# Fitting a minibinder to corrinoid adenosyltransferase

This site on a Bacteroidales corrinoid adenosyltransferase poses a mixed chemical problem. Its helices expose alanines, a methionine and a tyrosine among charged side chains, beside a loop bearing serines, prolines and a lysine. A binder must cover nonpolar surface while leaving polar groups with partners or access to water.

Target sequence: MKIYTKTGDEGKTSLVGGKRVPKNHPRVMAYGDIDELISWIGLLRAGLPEHDYELRRIQCALMNGSAHIAAEDSSKPLPAFPEEDIAWIEGQIDKMTQTIPEQKAFVLPSGPREAALCHVARTVCRRCERSSIAIGGQQGEDVRKTVKYINRLSDYLFTLARYVTNAKGLVEDFWLP

Starting minibinder, 63 residues: GETEPKRAAKAFADDPRVRAAFADAGFGAHLDFLRDAADDEDNDGDDEVIRRFLYLFSRFAHR

The two are predicted to dock like this:
């Protein structure tokens, strides 16, 4: 199969002037944003080989969440989004938090390259959450679990940025008003 | 009838290399979902779901 697909189909809703307004536009935005997030995490994997297992597992969970968003209006069943994935990422946050200093001030999003990339991924993750919520309407349980997972992932990425900075023996950039 | 998205999905899902890659990643059920949608030639409403899945998963076999 070619990596690209030819399409002459601009959608059955095309009108005079050729403008396309897909009926599922908020849904397309949501899994498009998640695709971008998966790519940023791929870049993090390249720079954080010691976290590769966890980051790959996160990419797989995000792919599963995207599948549920894409399939929510289908008549065919898809296996449930595992509650275990949410519990797992919460556990990873807690585990890393135990090994870093108590946060007593706002942390400016900086640090070594990989920590800065975590913050970029974190802001994309927050956009994914907004896009997924914007689908609106009667969201199925698995889409709601996906949104919850994305919410926890932003906390994970914040914590990972702190973890990586401290593991390198570097001082975090606290904003002290 | 069989539409272009359904034909593409069958070709994708029936490729043994794709099947192996999805099974190895734990996504076999997602490929089954796609194949089942492609088999339902009386439901053209699933063509957009099929396109979304192909978009999302087409790079997955690229390892």
């Amino acid at each position: 199969m070619k990596i690209y697909t030819k399409t002459g189909d601009e959608g059955k809703t095309s009108l005079v002037g050729g403008k396309r307004v897909p009926k599922n536009h908020p849904r397309v935005m949501a899994y498009g944003d998640i695709d971008e997030l998966i790519s940023w995490i791929g870049l993090l994997r390249a720079g954080l080989p010691e976290h590769d297992y966890e980051l790959r597992r996160i990419q797989c969970a995000l792919m599963n969440g995207s599948a549920h968003i894409a399939a929510e209006d289908s008549s065919k069943p898809l296996p449930a989004f595992p509650e275990e994935d949410i519990a797992w990422i919460e556990g990873q946050i807690d585990k890393m938090t135990q090994t870093i200093p108590e946060q007593k001030a706002f942390v400016l999003p900086s640090g070594p390259r990989e920590a800065a990339l975590c913050h970029v991924a974190r802001t994309v993750c927050r956009r994914c959450e907004r896009s997924s919520i914007a689908i609106g309407g009667q969201q199925g349980e698995d889409v709601r679990k996906t949104v919850k997972y994305i919410n926890r992932l932003s906390d994970y990425l914040f914590t990972l940025a702190r973890y990586v900075t401290n593991a390198k023996g570097l001082v975090e950039d606290f904003w002290l008003p | 009838g069989e539409t272009e998205p359904k034909r593409a999905a069958k070709a994708f899902a029936d490729d043994p290399r794709v099947r192996a890659a999805f099974a190895d990643a734990g996504f076999g059920a997602h490929l089954d979902f796609l194949r089942d949608a492609a088999d339902d030639e009386d439901n053209d409403g699933d063509d957009e779901v099929i396109r979304r899945f192909l978009y999302l998963f087409s790079r997955f076999a690229h390892r």

All structures and binding outcomes here are computational predictions, not measurements. Each candidate is made from, and compared with, the best design so far, called the reference. Edits are always in the binder.

## 1. Alanine 37 to leucine

Upon changing alanine 37 to leucine, the complex is predicted to form far more readily. In binder helix 3, Ala37 only grazes target Lys76, whereas leucine packs against it, plausibly by reaching its hydrocarbon stem. Binder Asp40 loses its salt bridge to that lysine, but binder Asp24 now pairs with target Arg56, and binder Asp46 hydrogen-bonds to target Ser75. This candidate becomes the reference.

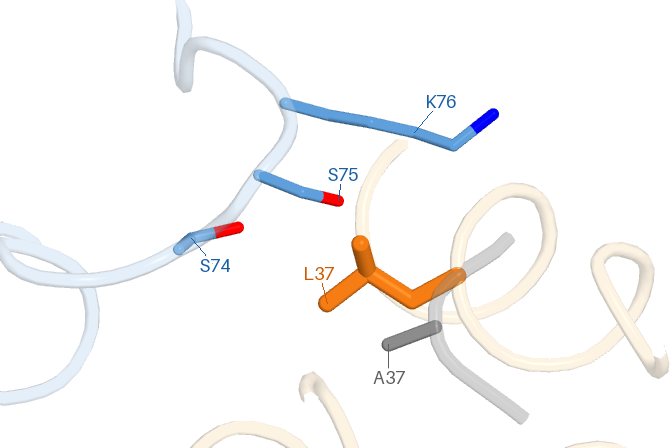
Alanine 37 to leucine, with the old side chain gray, the new one orange, and target Ser74, Ser75 and Lys76 blue. Throughout, dashed lines are the polar contacts of just the one model drawn; a bond that most other predictions lack is treated as absent in the text.

## 2. Leucine 56 to proline, serine 58 to threonine

Predicted affinity following these edits turns out much lower. Binder Leu56 rests on target Tyr31 and Ser66, while binder Ser58 hardly reaches target Ile3. The variant has no reliable bound structure. Proline, lacking a backbone amide hydrogen, may disrupt helix 4, although neither edit is tested alone.

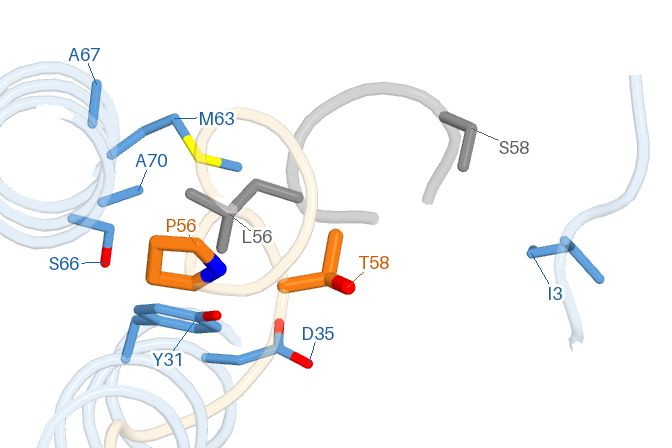
Leucine 56 to proline and serine 58 to threonine, overlaid on the reference pose near target Ile3, Tyr31 and Ser66.

## 3. Tyrosine 55 to tryptophan, leucine 56 to valine

Of the reference and this double variant, the better predicted binder is the variant. Binder Tyr55 merely brushes target Tyr31, but the broader tryptophan ring covers target Tyr31, Gly32 and Asp35. Valine keeps leucine's contacts, and binder Phe53 leaves target Ala70. The added aromatic coverage may help, but the edits cannot be credited separately. Both are carried forward.

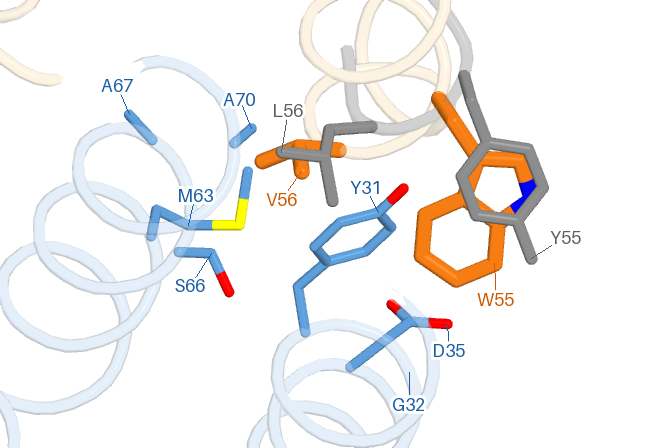
Tyrosine 55 to tryptophan and leucine 56 to valine, with target Tyr31, Gly32, Asp35 and Ser66.

## 4. Leucine 37 to isoleucine

Swapped into the reference, isoleucine 37 severely impairs modelled binding. Leucine lies against target Lys76, yet its isomer yields no dependable complex. Isoleucine branches nearer the backbone, so shape probably matters here beyond hydrophobicity.

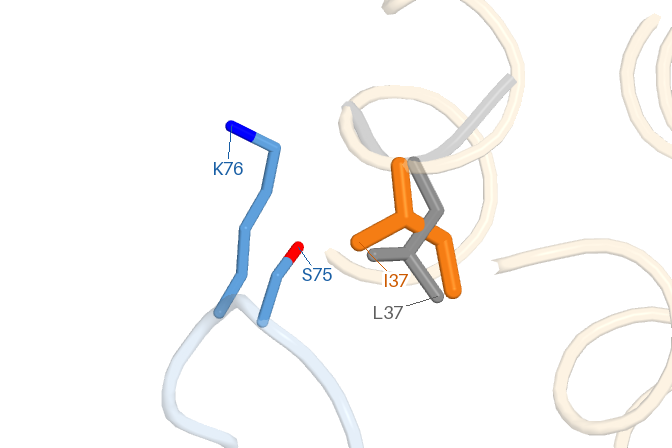
Leucine 37 to isoleucine, overlaid on the reference pose beside target Ser75 and Lys76.

## 5. Aspartate 36 to tryptophan, arginine 59 to lysine

Relative to the reference, these edits make the predicted interaction much weaker. Binder Asp36 touches target Lys76, and binder Arg59 forms a salt bridge with target Asp35 while contacting target Met63. The variant cannot be placed with confidence. Lysine keeps the charge but lacks arginine's flat, hydrogen-bonding head, and tryptophan adds bulk; either could be responsible.

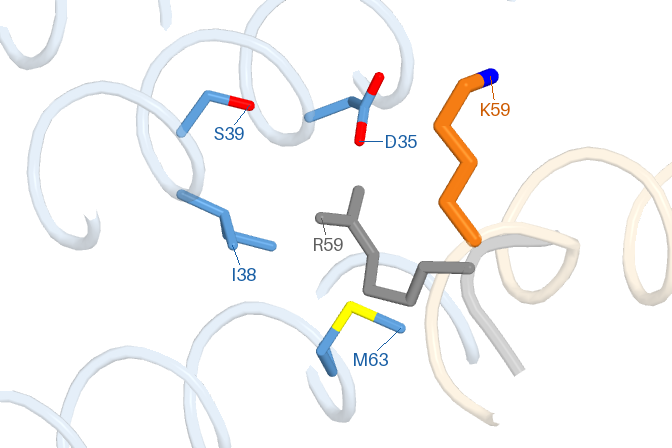
Arginine 59 to lysine, overlaid on the reference pose near target Asp35 and Met63.

## 6. Aspartate 24 to tryptophan, arginine 52 to valine

Upon these edits, the complex is expected to form far less readily. Binder Asp24 pairs with target Arg56. Binder Arg52, despite lying against the like-charged target Arg27, packs on target Tyr31, hydrogen-bonds to the backbone of target Ala70 and pairs with target Asp73. Neither replacement can form a salt bridge, which may explain why no trustworthy pose emerges.

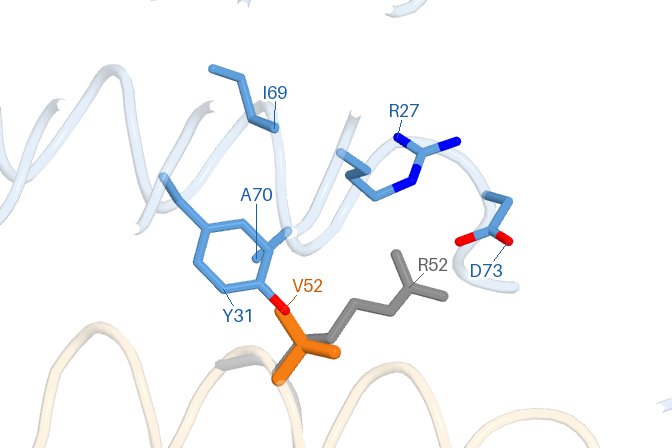
Arginine 52 to valine, overlaid on the reference pose among target Arg27, Tyr31, Ala70 and Asp73.

## 7. Phenylalanine 33 to asparagine, aspartate 46 to leucine

Computed affinity after this pair of edits is much lower. Binder Phe33 spreads across target Ala71, Ser74, Lys76, Pro77 and Leu78, and binder Asp46 hydrogen-bonds to target Ser75. The variant's placement is uncertain. Small, polar asparagine presumably covers this loop poorly, and leucine's side chain cannot hydrogen-bond.

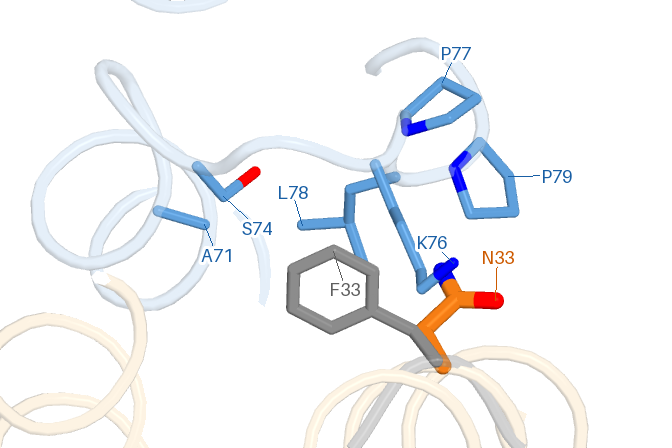
Phenylalanine 33 to asparagine, overlaid on the reference pose by target Lys76, Pro77 and Leu78.

## 8. Aspartate 46 to asparagine, phenylalanine 53 to leucine

Between the reference and this variant, the variant is predicted to bind better. Binder Asn46 gives up the hydrogen bonds to target Ser75. Binder Leu53 keeps target Ala67 and trades target Leu78 for Ala71. New packing also joins binder His30 to target Pro79 and binder Val56 to target Met63, while some loop contacts lapse. Leucine may let the helices settle together, though its effect is not isolated. Both edits enter the reference.

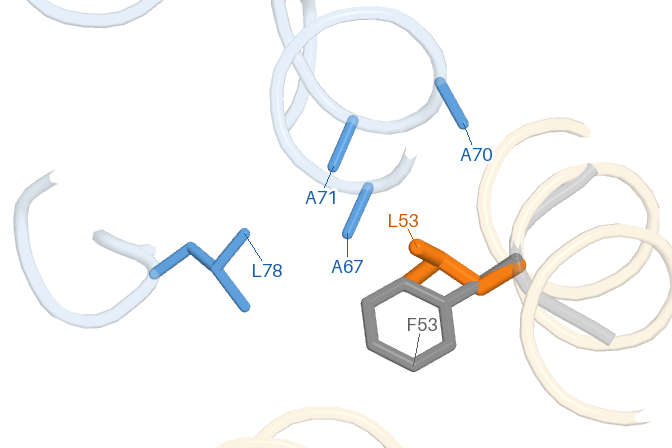
Phenylalanine 53 to leucine, with target Ala67, Ala70, Ala71 and Leu78.

## 9. Phenylalanine 27 to leucine, aspartate 36 to alanine

Introduced into the reference, these edits impair predicted binding. Binder Leu27 retains target Met63 and Asn64 but misses target Cys60, as binder Phe60 now does too. Binder position 36 loses a backbone hydrogen bond to target Lys76. Either thinner packing or the lost bond could account for the decline.

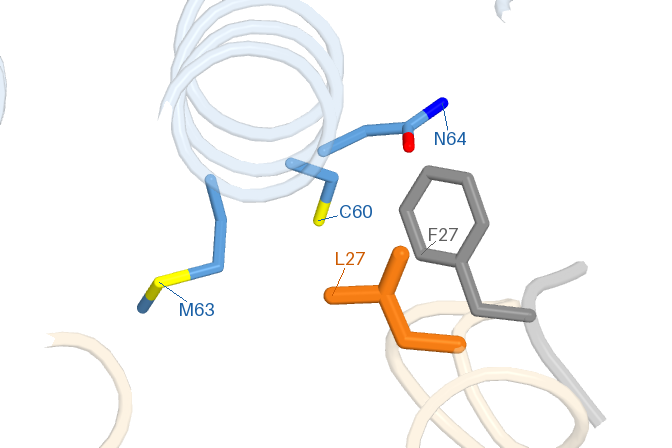
Phenylalanine 27 to leucine, beside target Cys60, Met63 and Asn64.

## 10. Histidine 30 to proline, aspartate 40 to glutamine

Compared with the reference, this pair makes the modelled interaction far weaker. Binder His30 hydrogen-bonds to target Asn64 and rests on target Leu78 and Pro79, whereas binder Asp40 scarcely meets target Lys76. No credible complex results. Proline within helix 3 is the likelier cause, but glutamine cannot be excluded.

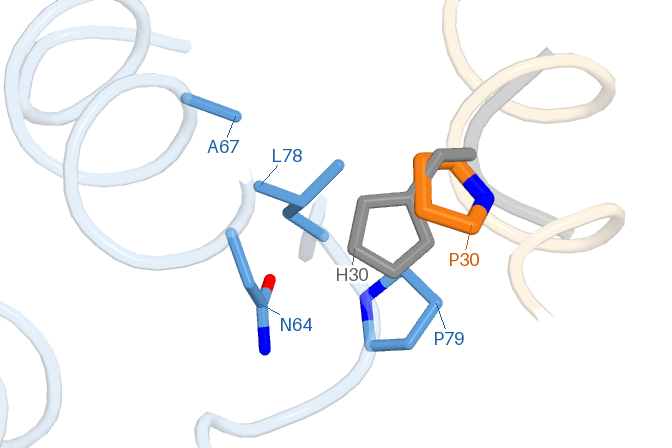
Histidine 30 to proline, overlaid on the reference pose near target Asn64, Leu78 and Pro79.

## 11. Alanine 25 to aspartate, arginine 63 to glutamate

With these edits, the complex is predicted to form less readily. Where alanine makes little contact, binder Asp25 pairs with target Arg56 and touches target Cys60. Binder position 63 exchanges one like-charged neighbour, target Arg45, for another, target Asp35. That repulsion, or the cost of stripping water from aspartate, may outweigh the new salt bridge.

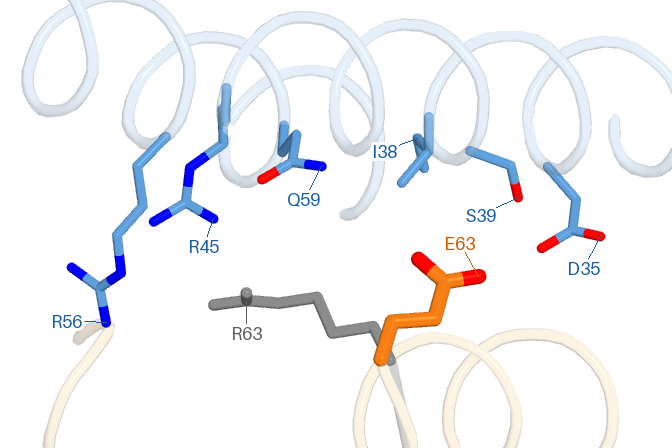
Arginine 63 to glutamate, with target Asp35, Arg45 and Arg56.

## 12. Phenylalanine 33 to leucine

Predicted affinity following this edit is essentially unchanged. Leucine loses target Ala71 but keeps target Lys76, Pro77 and Leu78, and binder Asn46 gains a hydrogen bond to target Ser75. An aliphatic side chain apparently suffices against this loop. The reference keeps phenylalanine.

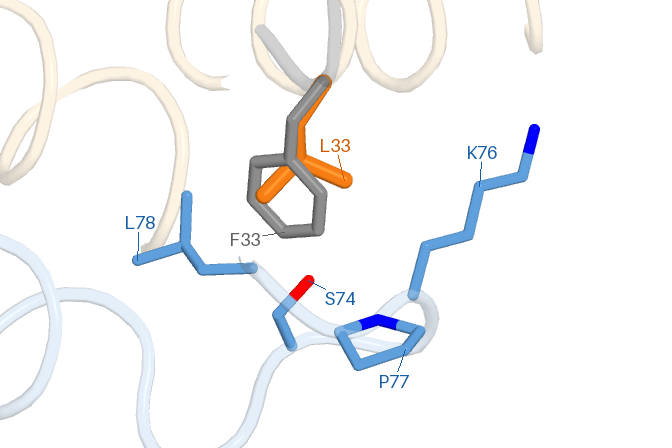
Phenylalanine 33 to leucine, with the old binder overlaid on the new pose near target Lys76, Pro77 and Leu78.

## 13. Phenylalanine 22 to isoleucine

Of the reference and the isoleucine 22 variant, the better predicted binder is the reference, by far. Phe22, in binder helix 2, only skims target Met63, and isoleucine makes no consistent contact. These contacts do not explain so large a loss; the ring may support the binder's own fold.

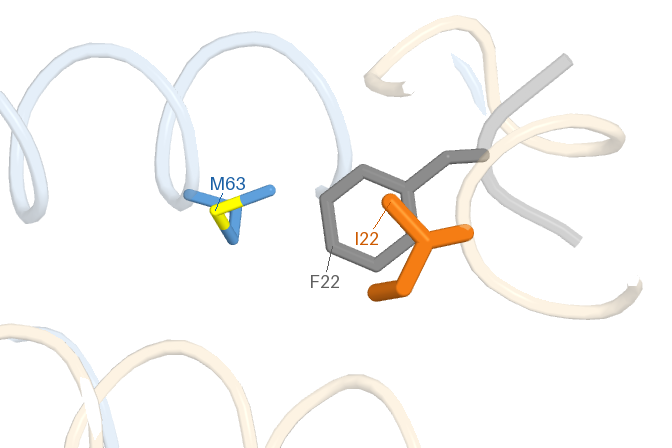
Phenylalanine 22 to isoleucine, near target Met63.

## 14. Asparagine 46 to aspartate, phenylalanine 57 to tyrosine

Swapped into the reference, these edits leave computed binding about the same. Binder Asp46 restores the hydrogen bonds to target Ser75, and binder Tyr57 covers target Met63 and Ala67 as phenylalanine does. Binder His30 loses target Pro79. The restored bonds may yield little because they replace bonds to water. Neither edit is kept.

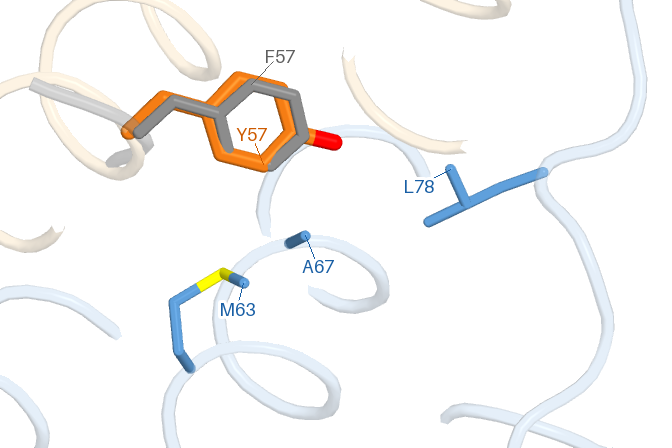
Phenylalanine 57 to tyrosine, with target Met63, Ala67 and Leu78.

## 15. Glutamate 48 to tyrosine

Relative to the reference, tyrosine 48 makes the expected interaction weaker. Binder Glu48 hydrogen-bonds to target Asn24, whereas tyrosine lies against target Val16 and Val21. The new nonpolar contact seemingly does not repay the lost polar one.

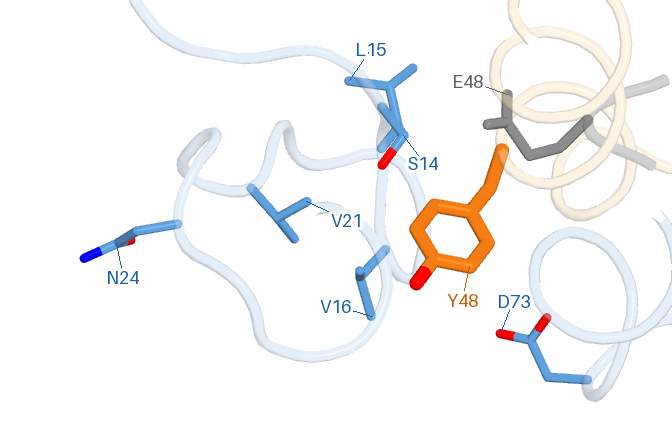
Glutamate 48 to tyrosine, with target Val16, Val21 and Asn24.

## 16. Leucine 53 to arginine

Upon changing leucine 53 to arginine, the complex is predicted to form far less readily. Leucine sits on target Ala67 and Ala71; arginine gives no convincing bound arrangement. The likely difficulty is burying a long, charged side chain against methyl groups that offer no countercharge.

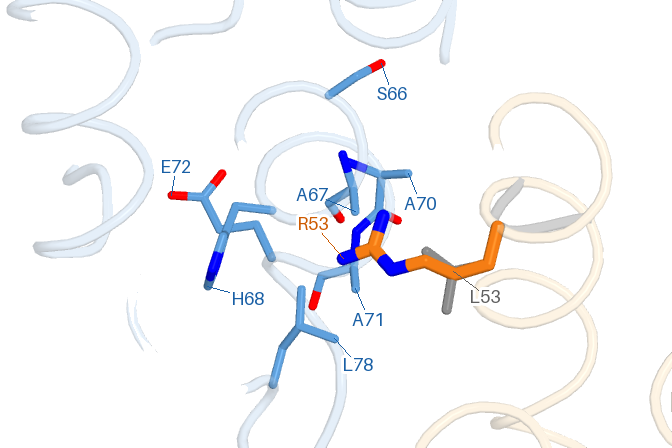
Leucine 53 to arginine, overlaid on the reference pose by target Ala67, Ala70 and Ala71.

## 17. Histidine 30 to tryptophan, arginine 52 to tyrosine

Modelled affinity following these edits turns out much lower. Binder Trp30 extends onto target Ala67 and His68 but loses the hydrogen bond to target Asn64. Binder Tyr52 retains only target Tyr31, surrendering arginine's polar bonds, and the binder shifts. Together, the larger rings appear not to replace those directional interactions.

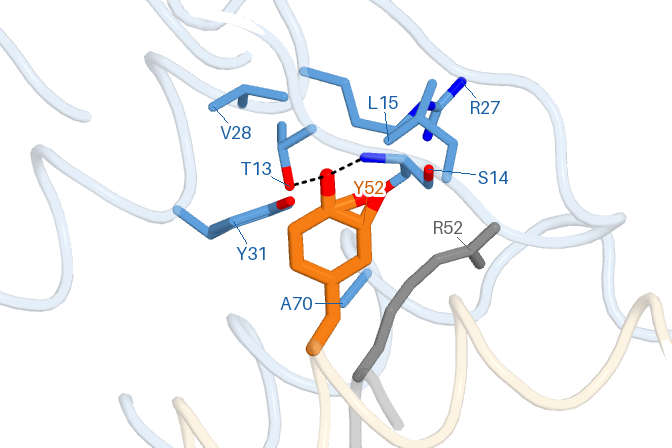
Arginine 52 to tyrosine, with target Arg27, Tyr31 and Ala70.

## 18. Phenylalanine 27 to tryptophan, valine 56 to phenylalanine

Of the reference and this variant, the reference is predicted to bind far better. Binder Phe27 and Val56 both meet target Met63, and enlarging them together leaves no well-defined complex. Crowding is plausible, though it cannot be assigned to either edit.

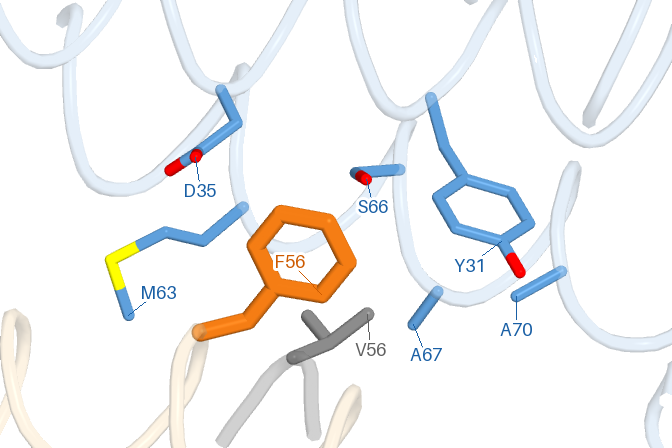
Valine 56 to phenylalanine, overlaid on the reference pose near target Tyr31, Met63 and Ser66.

## What this target wants

The best design is candidate 8, predicted to bind far better than the start. It carries Leu37, Asn46, Leu53, Trp55 and Val56.

Final sequence: GETEPKRAAKAFADDPRVRAAFADAGFGAHLDFLRDLADDEDNDGNDEVIRRLLWVFSRFAHR

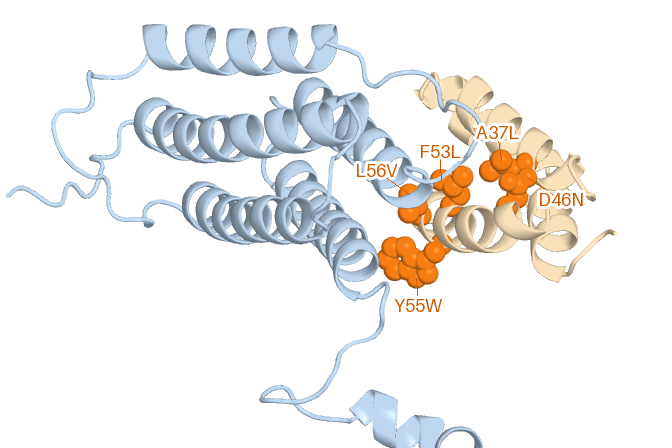
The final complex, with the target pale blue, the binder pale orange and side chains that differ from the start as orange spheres.

The predictions favor an interface carried by binder helices 3 and 4. On helix 3, they favor Phe27 against target Cys60 and Met63, His30 bonded to target Asn64, phenylalanine or leucine at 33 over the target loop, and Leu37 along target Lys76. On helix 4, they favor nonpolar Leu53 against the target alanines, broad Trp55 with compact Val56 at target Tyr31, and an aromatic ring at 57 over target Met63.

Around this core, they favor keeping polar partners: binder Asp24, Glu48, Arg52 and Arg59 for target Arg56, Asn24, Asp73 and Asp35, respectively. Binder Phe22 is worth retaining despite its scant contact.

They disfavor isoleucine at binder position 37 and arginine at 53. Less certainly, since the evidence comes from paired edits, they also disfavor prolines in the contacting helices, extra bulk at binder positions 27 and 56, and an acidic side chain near target Asp35.